The target is a protein N-acetyltransferase of the RimJ/RimL family, from Bacteroidota.

Target sequence: MITLQPFEEEDFQRLISWLDNEELLVQFGGPLFSFPLTSAQLQNYKNDKSRLSFKVISLPDQEVIGHAELFPSDEEKTIKICRVLIGAETKRGQGSGQQVINELLKISFLQLGKEKVELNVYDWNTNAIKCYEKAGFILNANKTSQMVIKGNTWTAVNMSIDKQHWI

Starting nanobody, numbered sequentially along the chain: QVQLQESGGGLVQPGGSLRLSCAASGRSFSTALMSWFRQAPGKEREFVAVAFGSGGQTFYADSVQGRFTVSRDDAKNTVYLQMNSLKPEDTAVYYCAIFELSSGSPSYDYWGQGTQVTVSS

Modelled complex:
Amino acid sequence: MITLQPFEEEDFQRLISWLDNEELLVQFGGPLFSFPLTSAQLQNYKNDKSRLSFKVISLPDQEVIGHAELFPSDEEKTIKICRVLIGAETKRGQGSGQQVINELLKISFLQLGKEKVELNVYDWNTNAIKCYEKAGFILNANKTSQMVIKGNTWTAVNMSIDKQHWI
Amino acid sequence: QVQLQESGGGLVQPGGSLRLSCAASGRSFSTALMSWFRQAPGKEREFVAVAFGSGGQTFYADSVQGRFTVSRDDAKNTVYLQMNSLKPEDTAVYYCAIFELSSGSPSYDYWGQGTQVTVSS
Repeated sequence: MITLQPFEEEDFQRLISWLDNEELLVQFGGPLFSFPLTSAQLQNYKNDKSRLSFKVISLPDQEVIGHAELFPSDEEKTIKICRVLIGAETKRGQGSGQQVINELLKISFLQLGKEKVELNVYDWNTNAIKCYEKAGFILNANKTSQMVIKGNTWTAVNMSIDKQHWI
Repeated sequence: QVQLQESGGGLVQPGGSLRLSCAASGRSFSTALMSWFRQAPGKEREFVAVAFGSGGQTFYADSVQGRFTVSRDDAKNTVYLQMNSLKPEDTAVYYCAIFELSSGSPSYDYWGQGTQVTVSS
């Protein structure tokens, strides 16, 4: 069981500790951040009023275990899930990522009045893709992007879910 | 007991402004989403704006972006909606809502009684 609460300045050092190498930081934030991650960068990130950023709390022990974000899409009535991270090693592989996705879909469809939710995921991340498929996301093969990380090209694919297919 | 008390509705001419307030009582809601919804006659209730987080994180429906501003004062447990450049299509009953993002068994949604906003010449 998890809950989402606002991402605040008190959460900065914890997030920095989870993103302790350049590859992880690029996976998490794309071009938004420069390694090493700093409190100043996170202050600018938090000050962007167009995004909703969250810390993920495990309810049994009230431990902060992750991060998540909703960010506007260019497409009407559409919002993006971004920067989902389960940082606490002991909480990985326990379905927490699926629970975060489910809560973000509830916010998007029920509270924000959106009709479509989308995300980007690297094509090598088959476990995440399977997780999103279980939540009802469909892969959009024509919508890709590329990034170079230490001389290697990574391809991200787009996935989306329409409200009418969500329940 | 949680209670939401709304105020600030009324009649205004097109292009005018109104400021809605919603005070919550019973406990602190500093970690909750404080939102505004509206419902026009014969239509479904729709999202207007949300205020979340101490940094002033906000989010708006496309139809009100740039005209409406949501804010909150956590010391007063209160959310505000400043509505500028009002149009006849903004006519609706406006509802304050508080959503707790707990994944526990019961989800808690709190709603106010609504306040009428009428934009008419």

All structures and binding effects described here are computed, and none has been measured.

The first trial makes S102D in CDR3, and predicted binding is weaker. The binder's Ser102 only grazes the target's Ile2, Thr3, Leu59 and Glu103, and the aspartate variant cannot be placed reliably. A negative charge near Glu103 may be unfavorable.

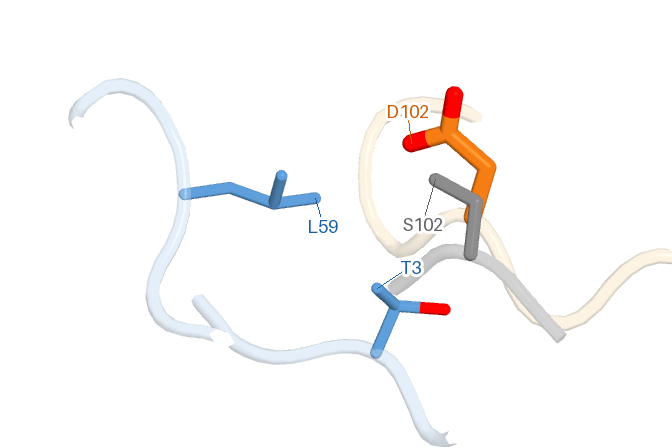
S102D beside target Thr3 and Leu59, with the old side chain in gray, the new one in orange and target residues in blue. The close-ups each come from a single predicted structure, whose polar contacts are dashed; the text counts only contacts that most of the models share.

Trial 2 pairs F52G in CDR2 with S102F in CDR3, and ranks lower than the starting design. The binder's Phe52 rests against target Pro6, Leu52 and Phe54, a hydrophobic patch that glycine cannot cover. The variant's pose is uncertain, and either the missing ring or the bulk added at 102 could be responsible.

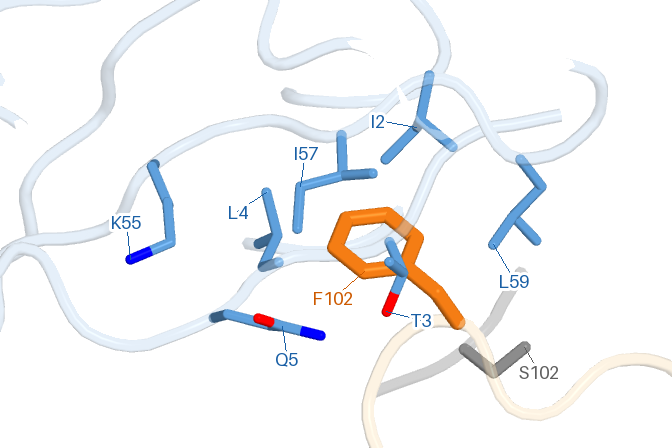
S102F overlaid on the earlier pose, near target Ile2, Thr3, Leu4 and Leu59.

With L101D in CDR3, trial 3, predicted affinity falls. The binder's Leu101 hydrogen-bonds through its backbone to target Thr3 and Leu4, while its side chain lies against Leu4, Phe54 and Ile107. No dependable pose emerges with aspartate, probably because burying a charge among these nonpolar residues is costly.

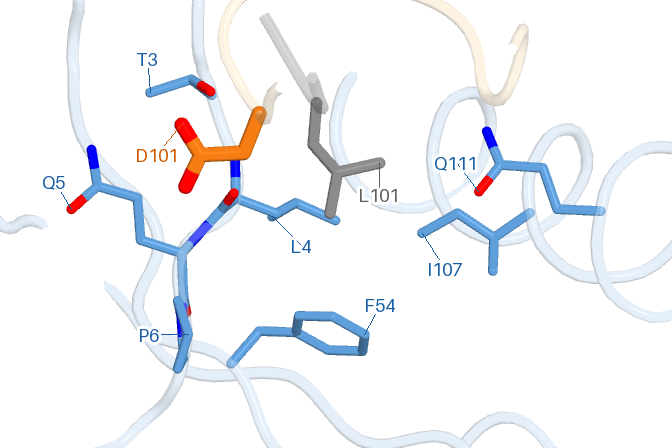
L101D overlaid on the earlier pose, among target Leu4, Phe54 and Ile107.

Trial 4 combines L101Y and S103N, both in CDR3, and ranks worse. The binder's Ser103 pairs backbone to backbone with target Ile2 and also hydrogen-bonds to that backbone through its hydroxyl. Both replacements are larger and might crowd the loop against the target's strand, but the pose is too uncertain to tell.

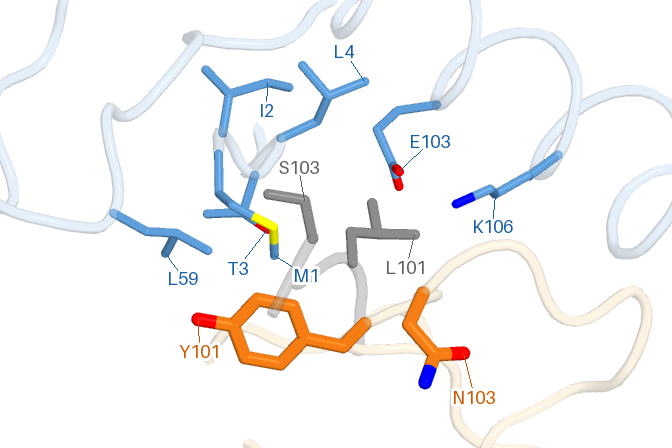
L101Y and S103N with target Ile2, Thr3, Leu4 and Glu103.

L33G in CDR1 and Q57R in CDR2 give weaker predicted binding in trial 5. The binder's Leu33 just reaches target Gln111, and its Gln57 lies on target Leu52 and hydrogen-bonds to Ser53. Arginine would add positive charge near the target's Lys46, Lys49 and Arg51, though the glycine could equally be the cause, and the variant has no reliable pose.

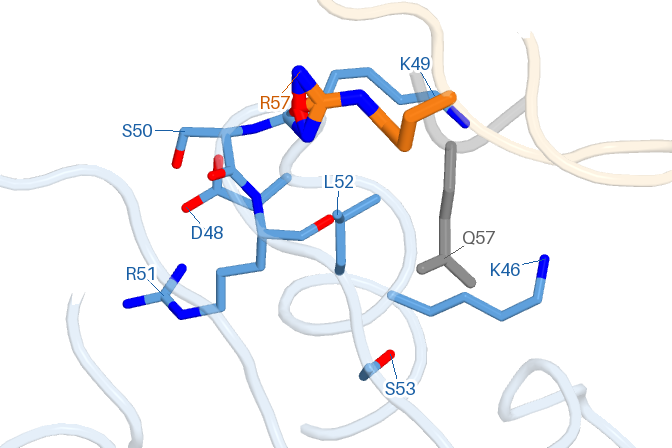
Q57R beside the target segment from Lys46 to Ser53.

Trial 6 makes S103A alone in CDR3 and ranks lower, with an uncertain pose. Alanine removes only the hydroxyl, which suggests that the serine's side-chain hydrogen bond to the backbone of target Ile2 helps hold the loop.

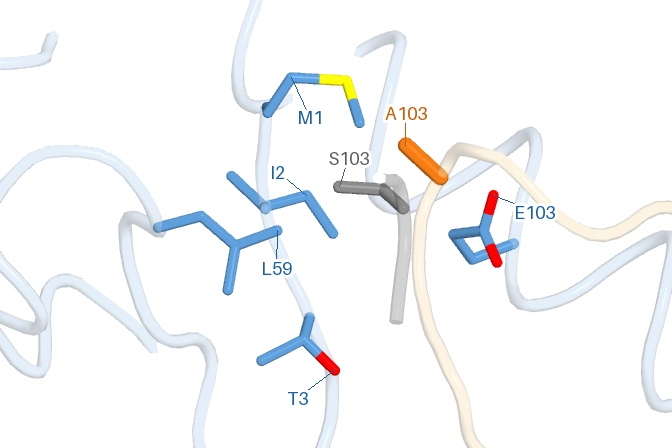
S103A near target Met1, Ile2 and Glu103.

In trial 7, T31L in CDR1 and G56D in CDR2 leave predicted affinity about unchanged. Leucine brushes target Gln5 and Pro6 just as threonine does. Asp56 forms salt bridges with target Lys46 and Lys49, but the binder's Ser54 loses its hydrogen bond to target Glu8. Gain and loss may cancel, and neither mutation is kept.

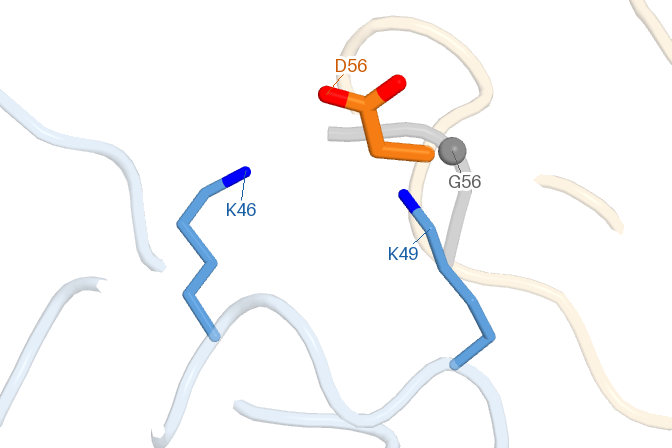
G56D with target Lys46 and Lys49.

L33E in CDR1, trial 8, ranks worse and yields no trustworthy pose. Leu33's light contact with target Gln111 explains little, although a charge may be poorly tolerated near the target's nonpolar Ile107.

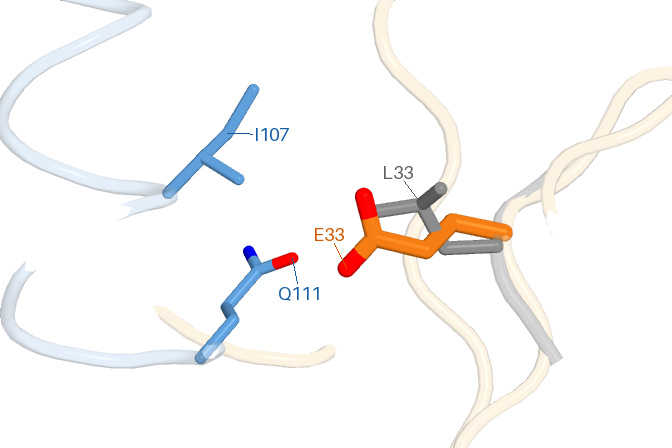
L33E overlaid on the earlier pose, near target Ile107 and Gln111.

Trial 9 makes G53D and T58V in CDR2, and ranks about level with the starting design, which remains the running best. The original glycine and threonine only skim target Pro6 and Lys49, respectively. The variant cannot be placed with confidence, so the tie says little about what these positions accept.

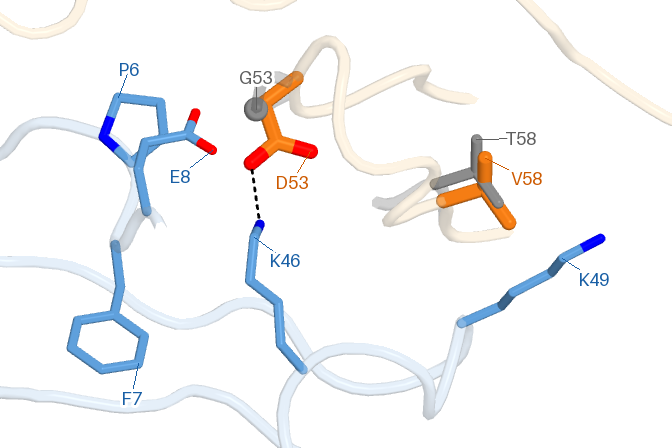
G53D and T58V near target Pro6, Glu8, Lys46 and Lys49.

With F59L in CDR2 and S105E in CDR3, trial 10, predicted affinity rises, and this becomes the running best. The binder's Phe59 spreads over target Ser50, Leu52, Pro72, Ile79, Leu112 and Lys114, whereas leucine keeps only Pro72. Binder position 105 has no lasting contact before or after, while Ser103 gains a backbone hydrogen bond to target Glu103. The smaller side chain may let the nanobody settle differently, but the contacts do not clearly explain the gain or assign it to either mutation.

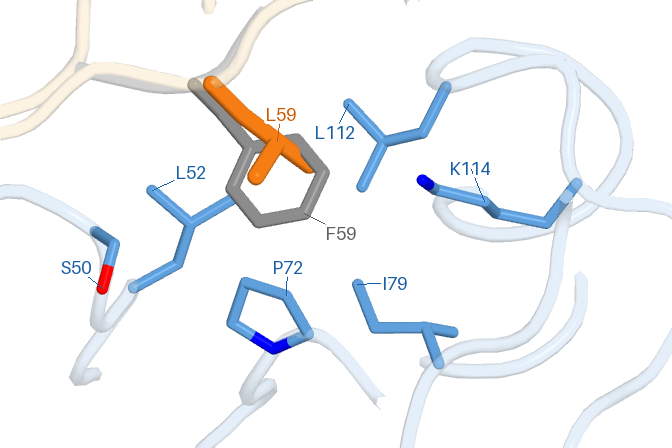
F59L among target Ser50, Leu52, Pro72, Ile79, Leu112 and Lys114.

Trial 11 adds Q57N in CDR2 and L101P in CDR3, and predicted binding is stronger, so both are carried forward. Asn57 trades glutamine's contacts with target Leu52 and Ser53 for hydrogen bonds to the backbone of Lys46, Asp48 and Arg51, and lies against Lys49. Pro101 retains the backbone bonds and the packing against target Leu4 and Ile107, though not Phe54. The binder's Ser102 gains a backbone hydrogen bond to target Lys106, and its Leu33 eases off target Gln111. The shorter amide may suit the target loop and proline may stiffen CDR3, but their contributions cannot be separated.

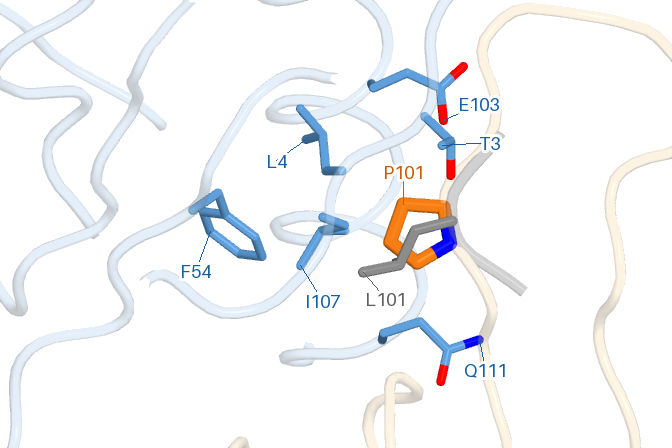
L101P with target Thr3, Leu4, Phe54 and Ile107.

F99Y in CDR3, trial 12, ranks far higher and becomes the running best. Tyrosine keeps phenylalanine's packing against target Ile107 and Gln111 and adds a hydrogen bond to Glu103. Nearby contacts shift: the binder's Thr31 settles on target Pro6, Pro101 loses its bond to Thr3 but meets Glu103, and Ser103 lets go of Glu103. The hydroxyl is the only chemical change, so its bond to the carboxylate is the likely source of the gain.

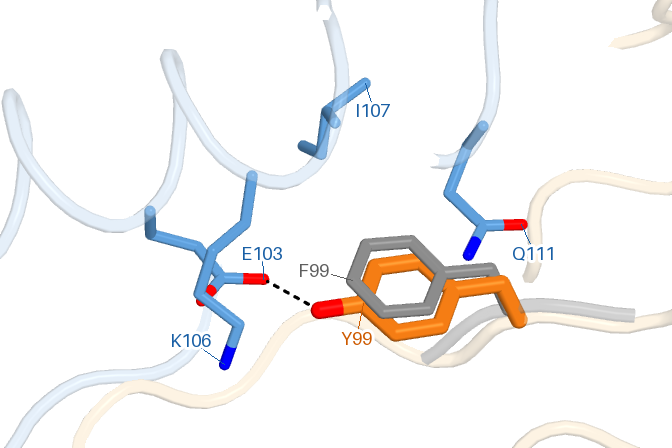
F99Y with target Glu103, Lys106, Ile107 and Gln111.

Predicted affinity falls with S102V in CDR3, trial 13. In the running best, Ser102 makes a backbone hydrogen bond to target Glu103, which valine gives up for glancing contacts. Hydrogen bonds from the binder's Pro101 to target Thr3 and from its Asp109 to target Gln111 appear but do not compensate. The branched side chain may alter the loop's shape.

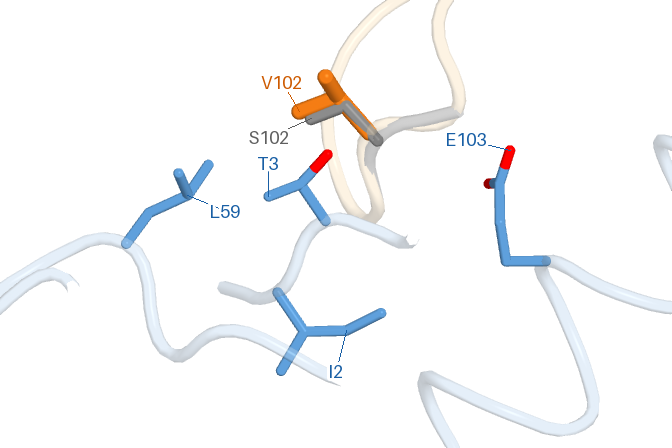
S102V near target Ile2, Thr3, Leu59 and Glu103.

Trial 14, S54I in CDR2, ranks far worse. The binder's Ser54 holds target Glu8 through both backbone and hydroxyl. Isoleucine cannot donate the side-chain bond and puts nonpolar bulk beside a carboxylate, which may be why no reliable pose is found.

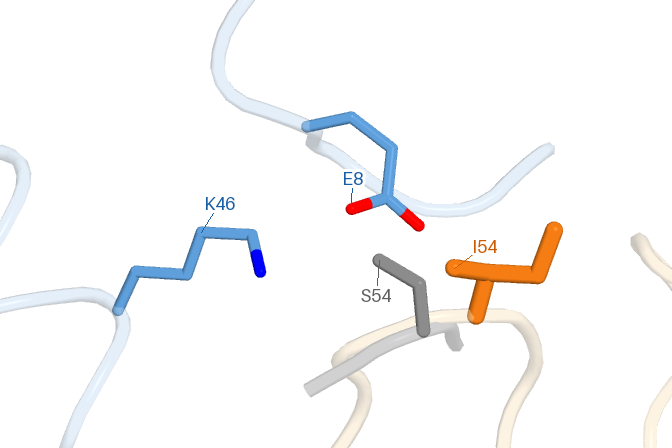
S54I overlaid on the earlier pose, beside target Glu8 and Lys46.

F52Y in CDR2 and P106S in CDR3 leave the ranking essentially unchanged in trial 15, and are not kept. Tyrosine covers target Pro6, Leu52 and Phe54 as phenylalanine does, and its hydroxyl finds no partner on the target. Binder position 106 makes no sustained contact either way, and Leu33 gains packing against target Ile107.

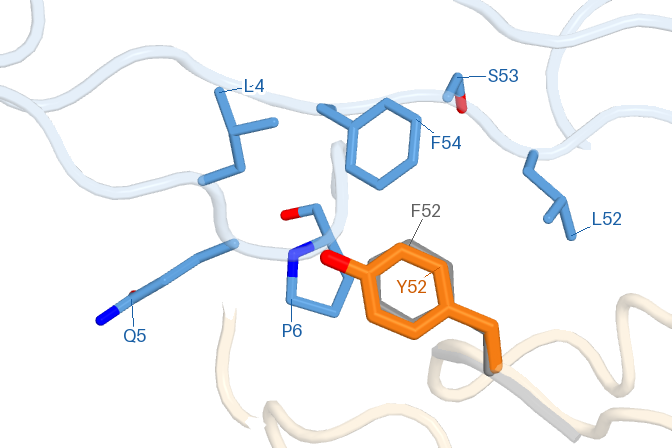
F52Y against target Pro6, Leu52 and Phe54.

Trial 16 combines F52Y in CDR2 with S102V in CDR3, and predicted binding is far weaker, with no dependable pose. Valine already ranks lower alone, while tyrosine is tolerated alongside P106S. The larger drop suggests that the mutations compound each other, though the contacts do not show how.

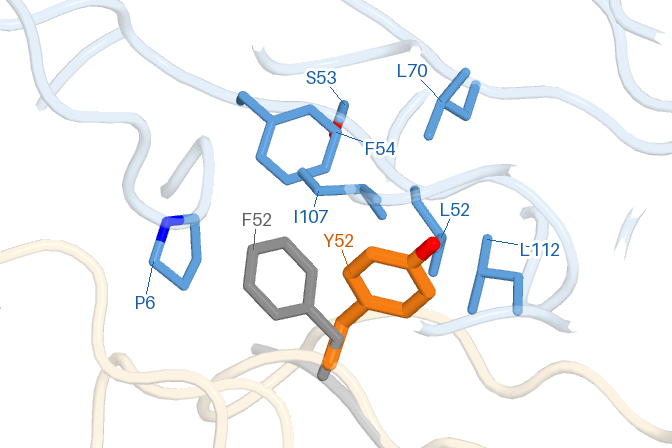
F52Y overlaid on the earlier pose, near target Pro6, Leu52, Phe54 and Leu112.

D109Q in CDR3, trial 17, ranks far lower, and its pose is uncertain. The binder's Asp109 makes only faint contact with target Gln111, too little to explain the loss. It may instead support the conformation of CDR3.

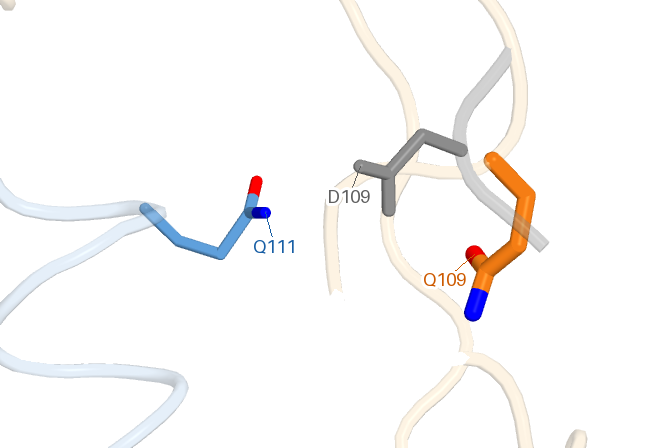
D109Q overlaid on the earlier pose, near target Gln111.

The overall best is the design from trial 12, carrying Q57N, F59L, F99Y, L101P and S105E. It ranks far higher than the start and has a confidently predicted interface.

Final sequence: QVQLQESGGGLVQPGGSLRLSCAASGRSFSTALMSWFRQAPGKEREFVAVAFGSGGNTLYADSVQGRFTVSRDDAKNTVYLQMNSLKPEDTAVYYCAIYEPSSGEPSYDYWGQGTQVTVSS

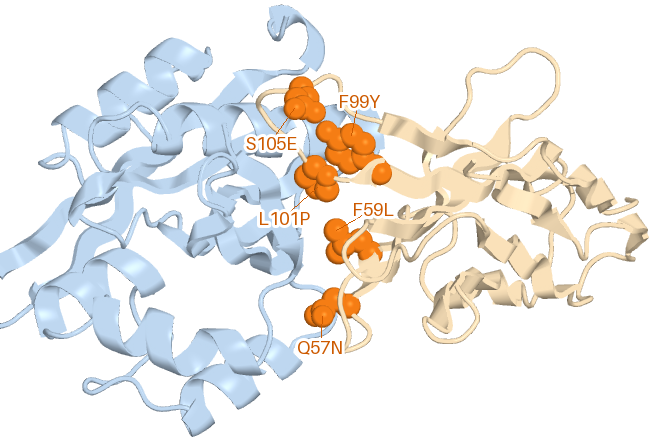
The final complex, with the target in pale blue, the binder in pale orange and side chains that differ from the start as orange spheres.

The predictions favor a CDR3 that lies along the target's first strand and reaches the helix carrying Glu103, Ile107 and Gln111. On the binder, that means tyrosine at 99 to combine packing with a hydrogen bond to target Glu103, nonpolar proline or leucine at 101, and serines at 102 and 103. In CDR2, they favor an aromatic ring at 52 over target Pro6, Leu52 and Phe54, and serine at 54 for target Glu8. Asn57 and Leu59 also feature in the binder, though each arrives with a second mutation. Framework Phe37 and Phe47, with Val50 of CDR2, cover target Gln111 and Leu112, but are not varied.

The predictions disfavor acidic residues at binder positions 33, 101 and 102, valine at 102, and loss of the hydroxyl at 54 or 103. Leu33 and Asp109 are best left in place, since changing them weakens predicted binding even though they hardly touch the target.